Single-residue edits to a minibinder against an SH3 domain-containing protein from Hypoxylaceae

Target protein: MSSAHFDPFTTPESESRGSSATGMTTPTHTISSINTMDNSCSCPVQRTELKDTPPFPGQTFAIRERNTGRYITLMEGNLLVLENVGNQGGWHWVCVENKGWLGFRNPVSSTHIGHDTNHKYWAEYKHHLSHESFCARKHPQGGYILLSRQGDALWKMAVDDCGRLVETEKDGTLWDFIRISA

Starting minibinder, 73 residues: KIREAIRIFENALQAGNREAKSLVDMLKETDDIEENLKDLKQHEKDFEKVADSSPNMKILLELAREAIAVLES

Structure prediction before any mutation:
Amino acid sequence: MSSAHFDPFTTPESESRGSSATGMTTPTHTISSINTMDNSCSCPVQRTELKDTPPFPGQTFAIRERNTGRYITLMEGNLLVLENVGNQGGWHWVCVENKGWLGFRNPVSSTHIGHDTNHKYWAEYKHHLSHESFCARKHPQGGYILLSRQGDALWKMAVDDCGRLVETEKDGTLWDFIRISA
Amino acid sequence: KIREAIRIFENALQAGNREAKSLVDMLKETDDIEENLKDLKQHEKDFEKVADSSPNMKILLELAREAIAVLES
Repeated sequence: MSSAHFDPFTTPESESRGSSATGMTTPTHTISSINTMDNSCSCPVQRTELKDTPPFPGQTFAIRERNTGRYITLMEGNLLVLENVGNQGGWHWVCVENKGWLGFRNPVSSTHIGHDTNHKYWAEYKHHLSHESFCARKHPQGGYILLSRQGDALWKMAVDDCGRLVETEKDGTLWDFIRISA
Repeated sequence: KIREAIRIFENALQAGNREAKSLVDMLKETDDIEENLKDLKQHEKDFEKVADSSPNMKILLELAREAIAVLES
């Protein structure tokens, strides 16, 4: 787990950094997880930058459009991609899982992102069923494509010319998941 | 009780916390106290995850706790 700094996501989070070892082990120096990482271990940290982090259930993320820097945001009932996330809410997404499929719930509305029968995404769904089920596919250029279930197929989340989230069979938008509050 | 909880969030909405409208709307959807309490507790858990990242979310966390206390009283 690493660090996010500076505005807005790289707060100096807690500034307490002390690197003490987490849990450390007995015998085998497990390196893995310990020191709290690791401290002075000179091996390269295998953590990706925040932009390459996959979404994981149990964690909370901002979901950022890779090529514009805009964030998926629920504002007054509308699911949009917006540049400014400052003090407002609506841009935090709790990643959850149901039967192997990811879902994204907004803390403000307590509803999940899902699609309707016209290939539009909304954040109106209290449940996490097939239309609110996603997987994330890492893209070779970095970032992730989000795919939602549509019957037996997977369709990609993209942004249309009006800034709305739509489901498409064409190229999907590349998304970055920026973890919030570990 | 539910009206008092609604008032808590309405005051925040008038003070500029636009996210509070979602809680006002939720509490107005039903008069069932147990359902509203369950929903508020889910909000509280989610707000705790993000309160440090946004001042408006920190305010909502405190208001959700106040509203929960009102509905449980």

The site is formed largely by target loops, notably N87–G89, H92 and P107–S110, beside the strand residues V94 and R105. The binder meets it with helices 2, 3 and 4, and also makes salt bridges to target E76 and K126. All structures here are computed rather than measured, as is each verdict on whether an edit strengthens, weakens or preserves binding. Each edit is made to the binder and compared with the baseline, the best design up to that point.

Design 1. E19→D, in helix 2, is predicted to boost binding and becomes the baseline. The shorter acid keeps the hydrogen bond to the backbone of target G89 and still lies against G89 and V108, though no longer against Q88 in this model. Binder K49 and V50 gain contacts with target V94 and P107, respectively, suggesting that the binder settles more snugly.

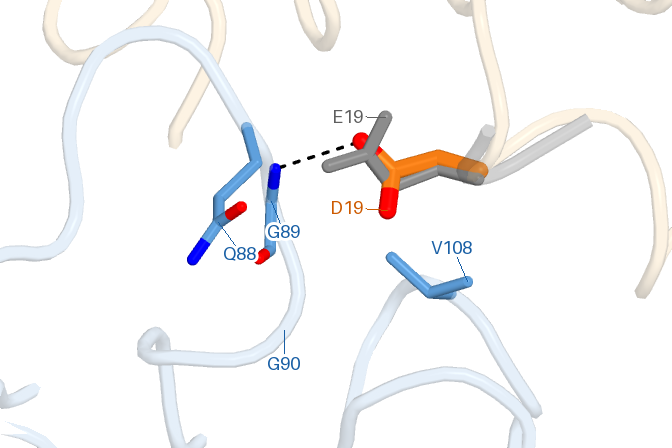
E19→D beside target Q88, G89 and V108, with the old side chain gray, the new one orange and target residues blue. Each close-up shows one of several predicted models, with close polar atoms joined by dashes; some don't hold up in repeat predictions, and the text doesn't count them.

Design 2. K49→E, in helix 3, leaves predicted binding about the same and is not kept. The lysine rests on target V94, near the like charge of R105, whereas glutamate only grazes T60, I180 and S181. Any relief from repulsion may be offset by lost packing, including that of binder V50 against target P107.

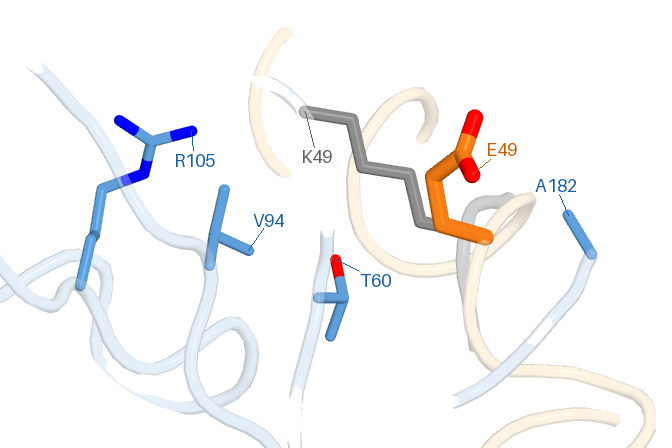
K49→E with target T60, V94, R105 and A182.

Design 3. With L23→F in helix 2, predicted binding is weaker. Both side chains only brush target V108, so the local contacts do not explain the result. The larger ring may act indirectly: binder R18, H43 and F47 gain contacts, while K49 and V50 lose their packing against the target.

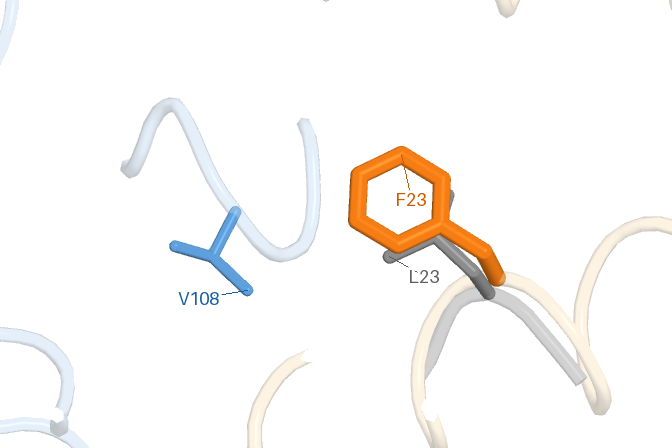
L23→F next to target V108.

Design 4. M57→L, in helix 4, is predicted to diminish binding. Methionine spans target G89, H92 and V108, but leucine meets only G89 and H92. The branched side chain is also hydrophobic, yet probably lacks the reach to bridge both loops.

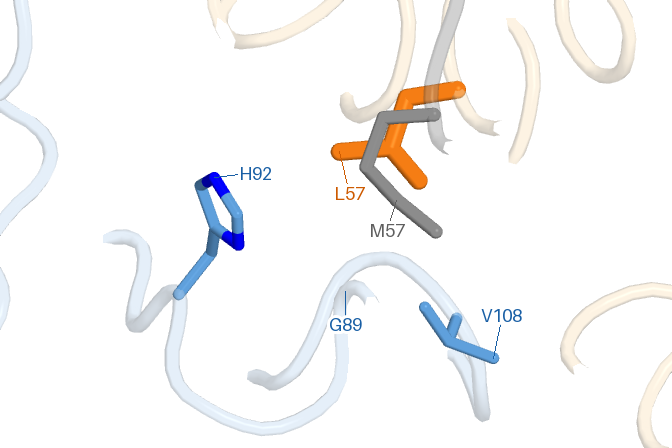
M57→L among target G89, H92 and V108.

Design 5. The design carrying S53→Y, at the end of helix 3, is predicted to bind worse. Tyrosine gives up the serine's hydrogen bond to target H92, bonding instead to the backbone of I180 and lying against I180 and S181. Binder D46 and K49 both lose contact with target V94, so accommodating the ring may loosen the rest of the helix.

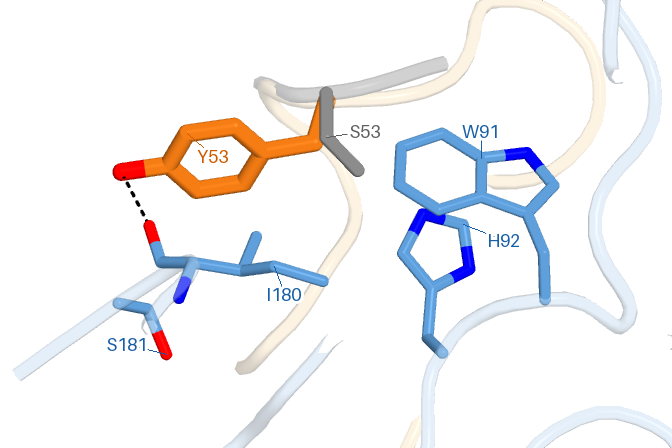
S53→Y with target W91, H92, I180 and S181.

Design 6. D46→E, in helix 3, weakens predicted binding. The salt bridge to target R105 and the contact with P107 survive, but packing against V94 does not. Binder D19 also loses target V108, and binder H43 loses S109 and S110. Since the charge is unchanged, the extra methylene probably disturbs a close fit.

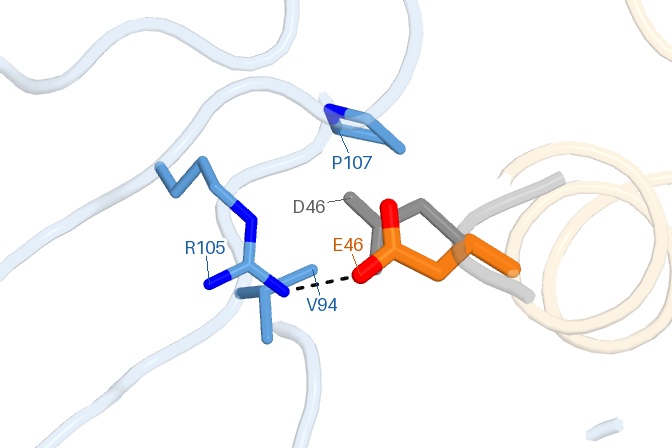
D46→E beside target V94, R105 and P107.

Design 7. After H43→L in helix 3, predicted binding is far weaker. The histidine hydrogen-bonds to the backbone of target P107 and sits against S109 and S110. Leucine's side chain cannot make that bond, a plausible cause, although the variant has no reliable modelled placement from which to read new contacts.

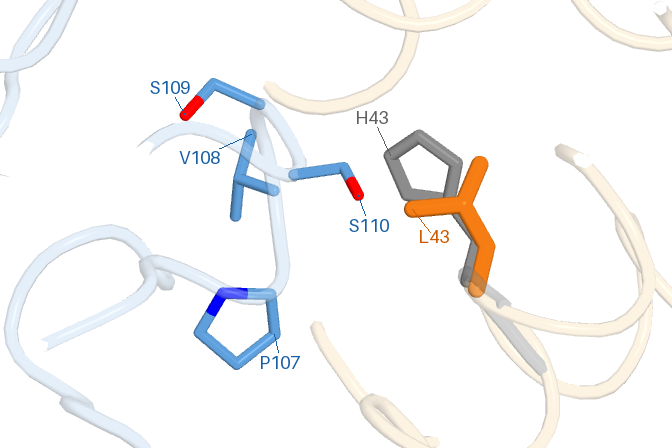
H43→L laid onto the baseline pose, with target P107–S110.

Design 8. R18→E, in helix 2, is predicted to diminish binding greatly. Arginine forms a salt bridge with target E76, and the edit would put two acids close together. Repulsion is a reasonable inference, but the modelled complex is too uncertain to show it.

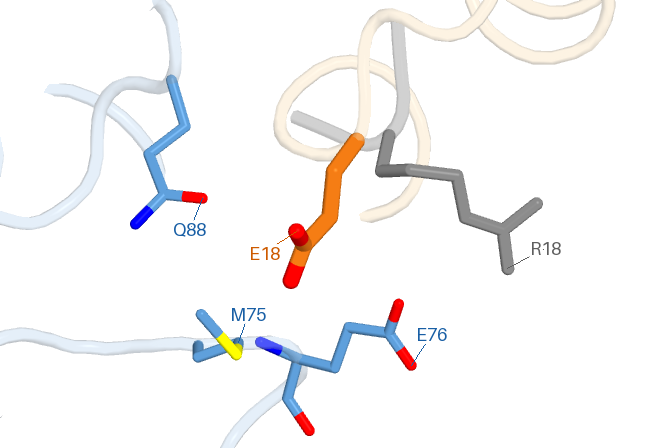
R18→E laid onto the baseline pose, with target M75, E76 and Q88.

Design 9. V50→M, in helix 3, gives a design predicted to bind far worse. The compact valine fits against target H92 and P107, where a longer side chain may have too little room. No dependable binding arrangement emerges for the methionine variant.

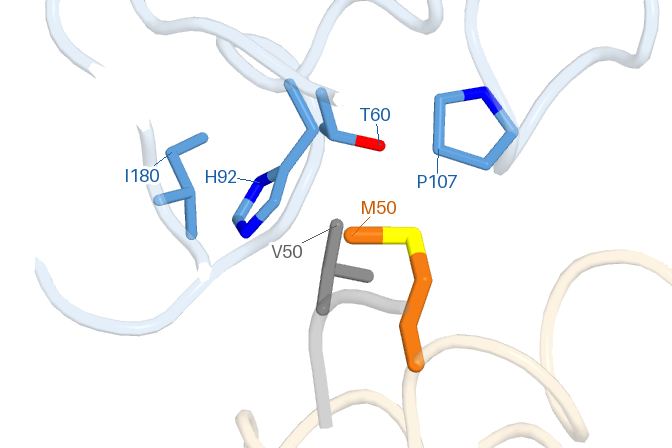
V50→M with target T60, H92, P107 and I180.

Design 10. With F47→D in helix 3, predicted binding falls sharply. Phenylalanine lies against target P107, a favorable pairing of an aromatic ring with proline. Aspartate would remove that nonpolar cover and probably bury a charge, though its own contacts cannot be modelled with confidence.

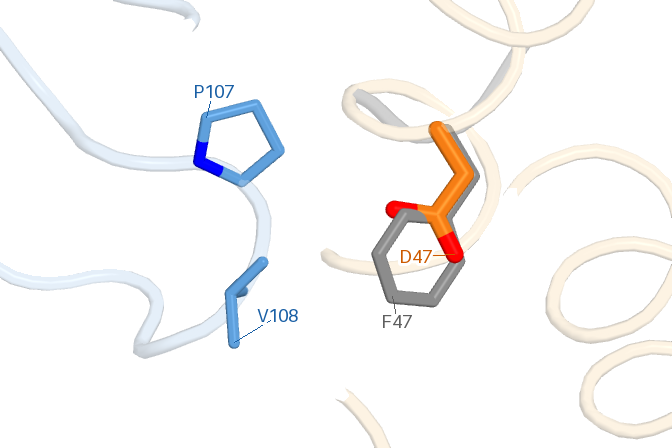
F47→D laid onto the baseline pose, with target P107 and V108.

Design 11. K49→Q, in helix 3, strengthens predicted binding and joins E19→D in the baseline. Glutamine leaves target V94, removes the positive charge near R105, and lightly touches T60, I180, S181 and A182. Binder V50 exchanges target P107 for T60. Glutamate also removed the positive charge but brought no gain, so a neutral amide or the new V50 contact may make the difference.

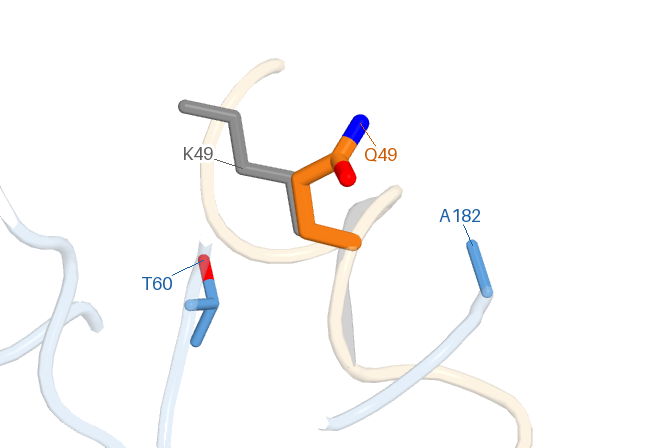
K49→Q with target T60 and A182, the previous binder laid onto the new pose.

Design 12. F47→M, in helix 3, is predicted to diminish binding. Methionine still meets target P107. Binder H43 loses target V108, while binder S22, D39 and V50 gain contacts, including a salt bridge from D39 to target K126. These changes offer no clear explanation, but both edits at position 47 fit a preference for a broad, rigid ring.

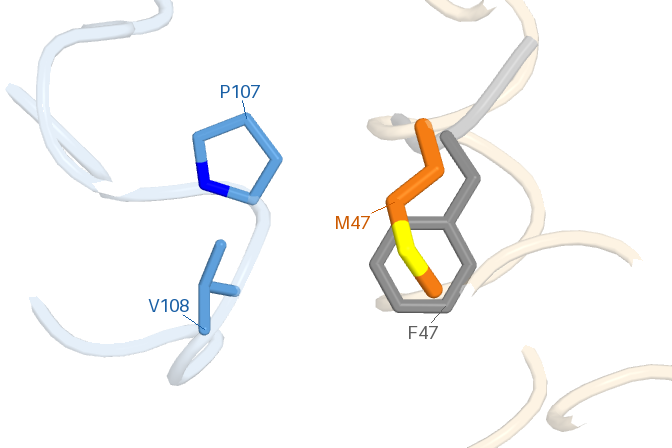
F47→M beside target P107 and V108.

Design 13. R18→A, in helix 2, leaves predicted binding essentially unchanged, and the baseline retains arginine. Alanine loses the salt bridge to target E76 and makes no lasting contact. Among other shifts, binder F47 gains target V108 and binder Q49 bonds to target T60, which may compensate. The bridge appears dispensable, suggesting that the cost of R18→E comes mainly from the added negative charge.

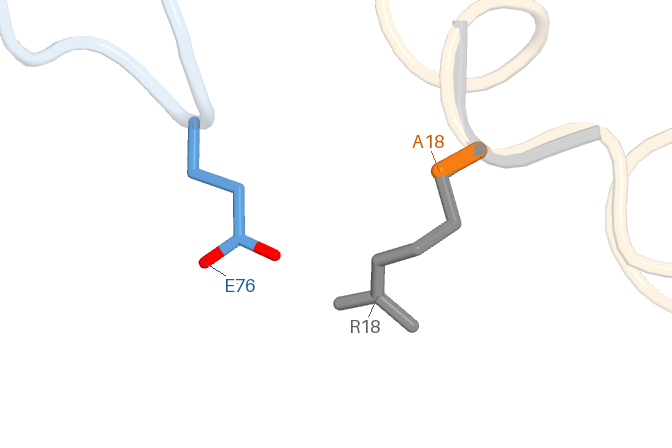
R18→A with target E76.

Design 14. With M57→H in helix 4, the design is predicted to bind far worse. Histidine keeps target H92 but loses G89 and V108, and the binder shifts on the site. Despite some new contacts along helix 3, binder S53 loses its hold on target W91 and H92. As with leucine, the replacement seems unable to match methionine's flexible reach, and its polarity may add to the cost.

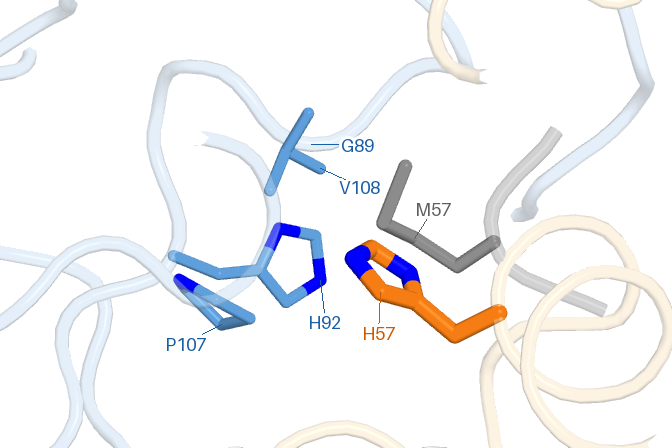
M57→H among target G89, H92, P107 and V108.

Design 15. S54→N, in the loop between helices 3 and 4, is predicted to boost binding and is carried forward. Asparagine preserves the hydrogen bond to the backbone of target N87, adds packing against that residue, and bonds to H92 as binder S53 releases it. Linking N87 and H92 through one residue may steady this end of the interface. Binder Q42, F47 and Q49 also gain contacts with target R105, V108 and the G58 backbone, respectively.

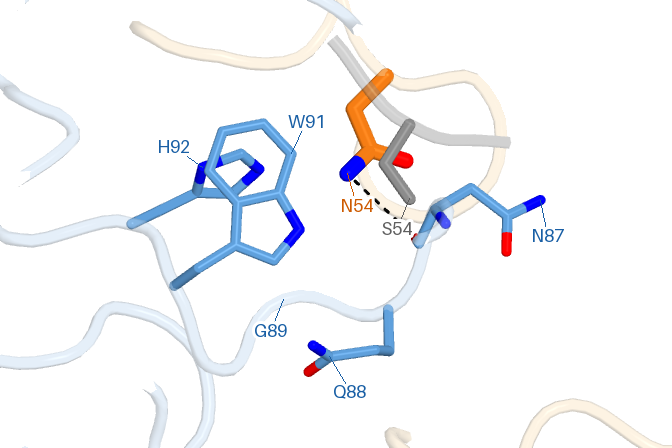
S54→N with target N87–G89, W91 and H92.

Design 16. H43→F, in helix 3, makes predicted binding far weaker. The baseline histidine bonds to the backbone of target P107 and rests against V108 and S110, whereas the variant cannot be placed reliably. Aromatic and aliphatic replacements both fare poorly, which points to histidine's hydrogen-bonding ability as the missing property.

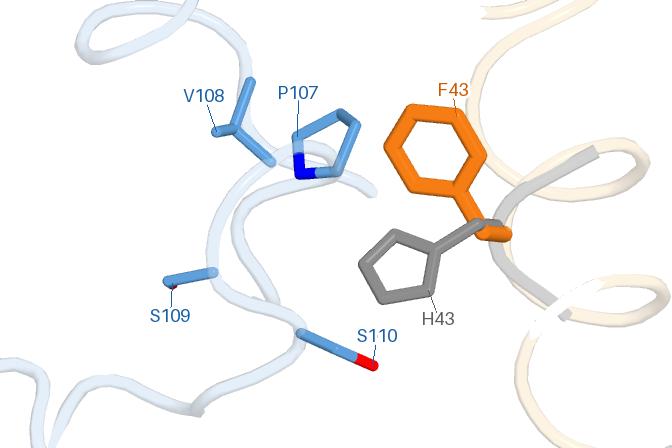
H43→F laid onto the baseline pose, with target P107–S110.

The best design overall is design 15, which carries E19→D + K49→Q + S54→N. It is predicted to bind far better than the starting minibinder, and its interface is modelled with confidence.

Final sequence: KIREAIRIFENALQAGNRDAKSLVDMLKETDDIEENLKDLKQHEKDFEQVADSNPNMKILLELAREAIAVLES

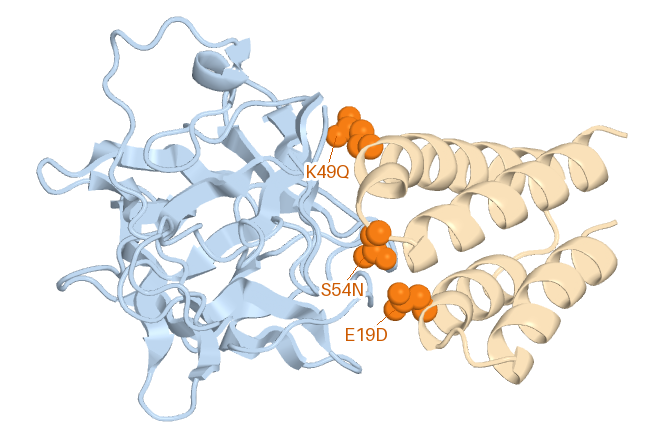
The final complex, with the target pale blue, the binder pale orange and the side chains changed by E19→D + K49→Q + S54→N as orange spheres.

For this target, the predictions favor an interface carried by binder H43, D46, F47 and V50 on helix 3, together with M57 on helix 4. Position 43 suits a polar ring that bonds to the backbone of target P107, and position 46 a short acid that pairs with R105 while touching V94. Position 47 favors an aromatic ring over target P107 and V108, position 50 a compact hydrophobic group beside H92, and position 57 a long, flexible nonpolar chain spanning G89, H92 and V108. Around this center, the preferred residues are a short acid at 19 near target G89, a neutral amide at 49 near G58 and T60, and an amide at 54 linking N87 and H92.

The predictions disfavor nonpolar replacements at binder position 43, longer side chains at 46 and 50, bulky rings at 23 and 53, and acids at 18 and 47, although position 18 tolerates alanine. Even conservative edits such as D46→E and M57→L weaken predicted binding, so side-chain length and shape need matching to the site along with charge and polarity.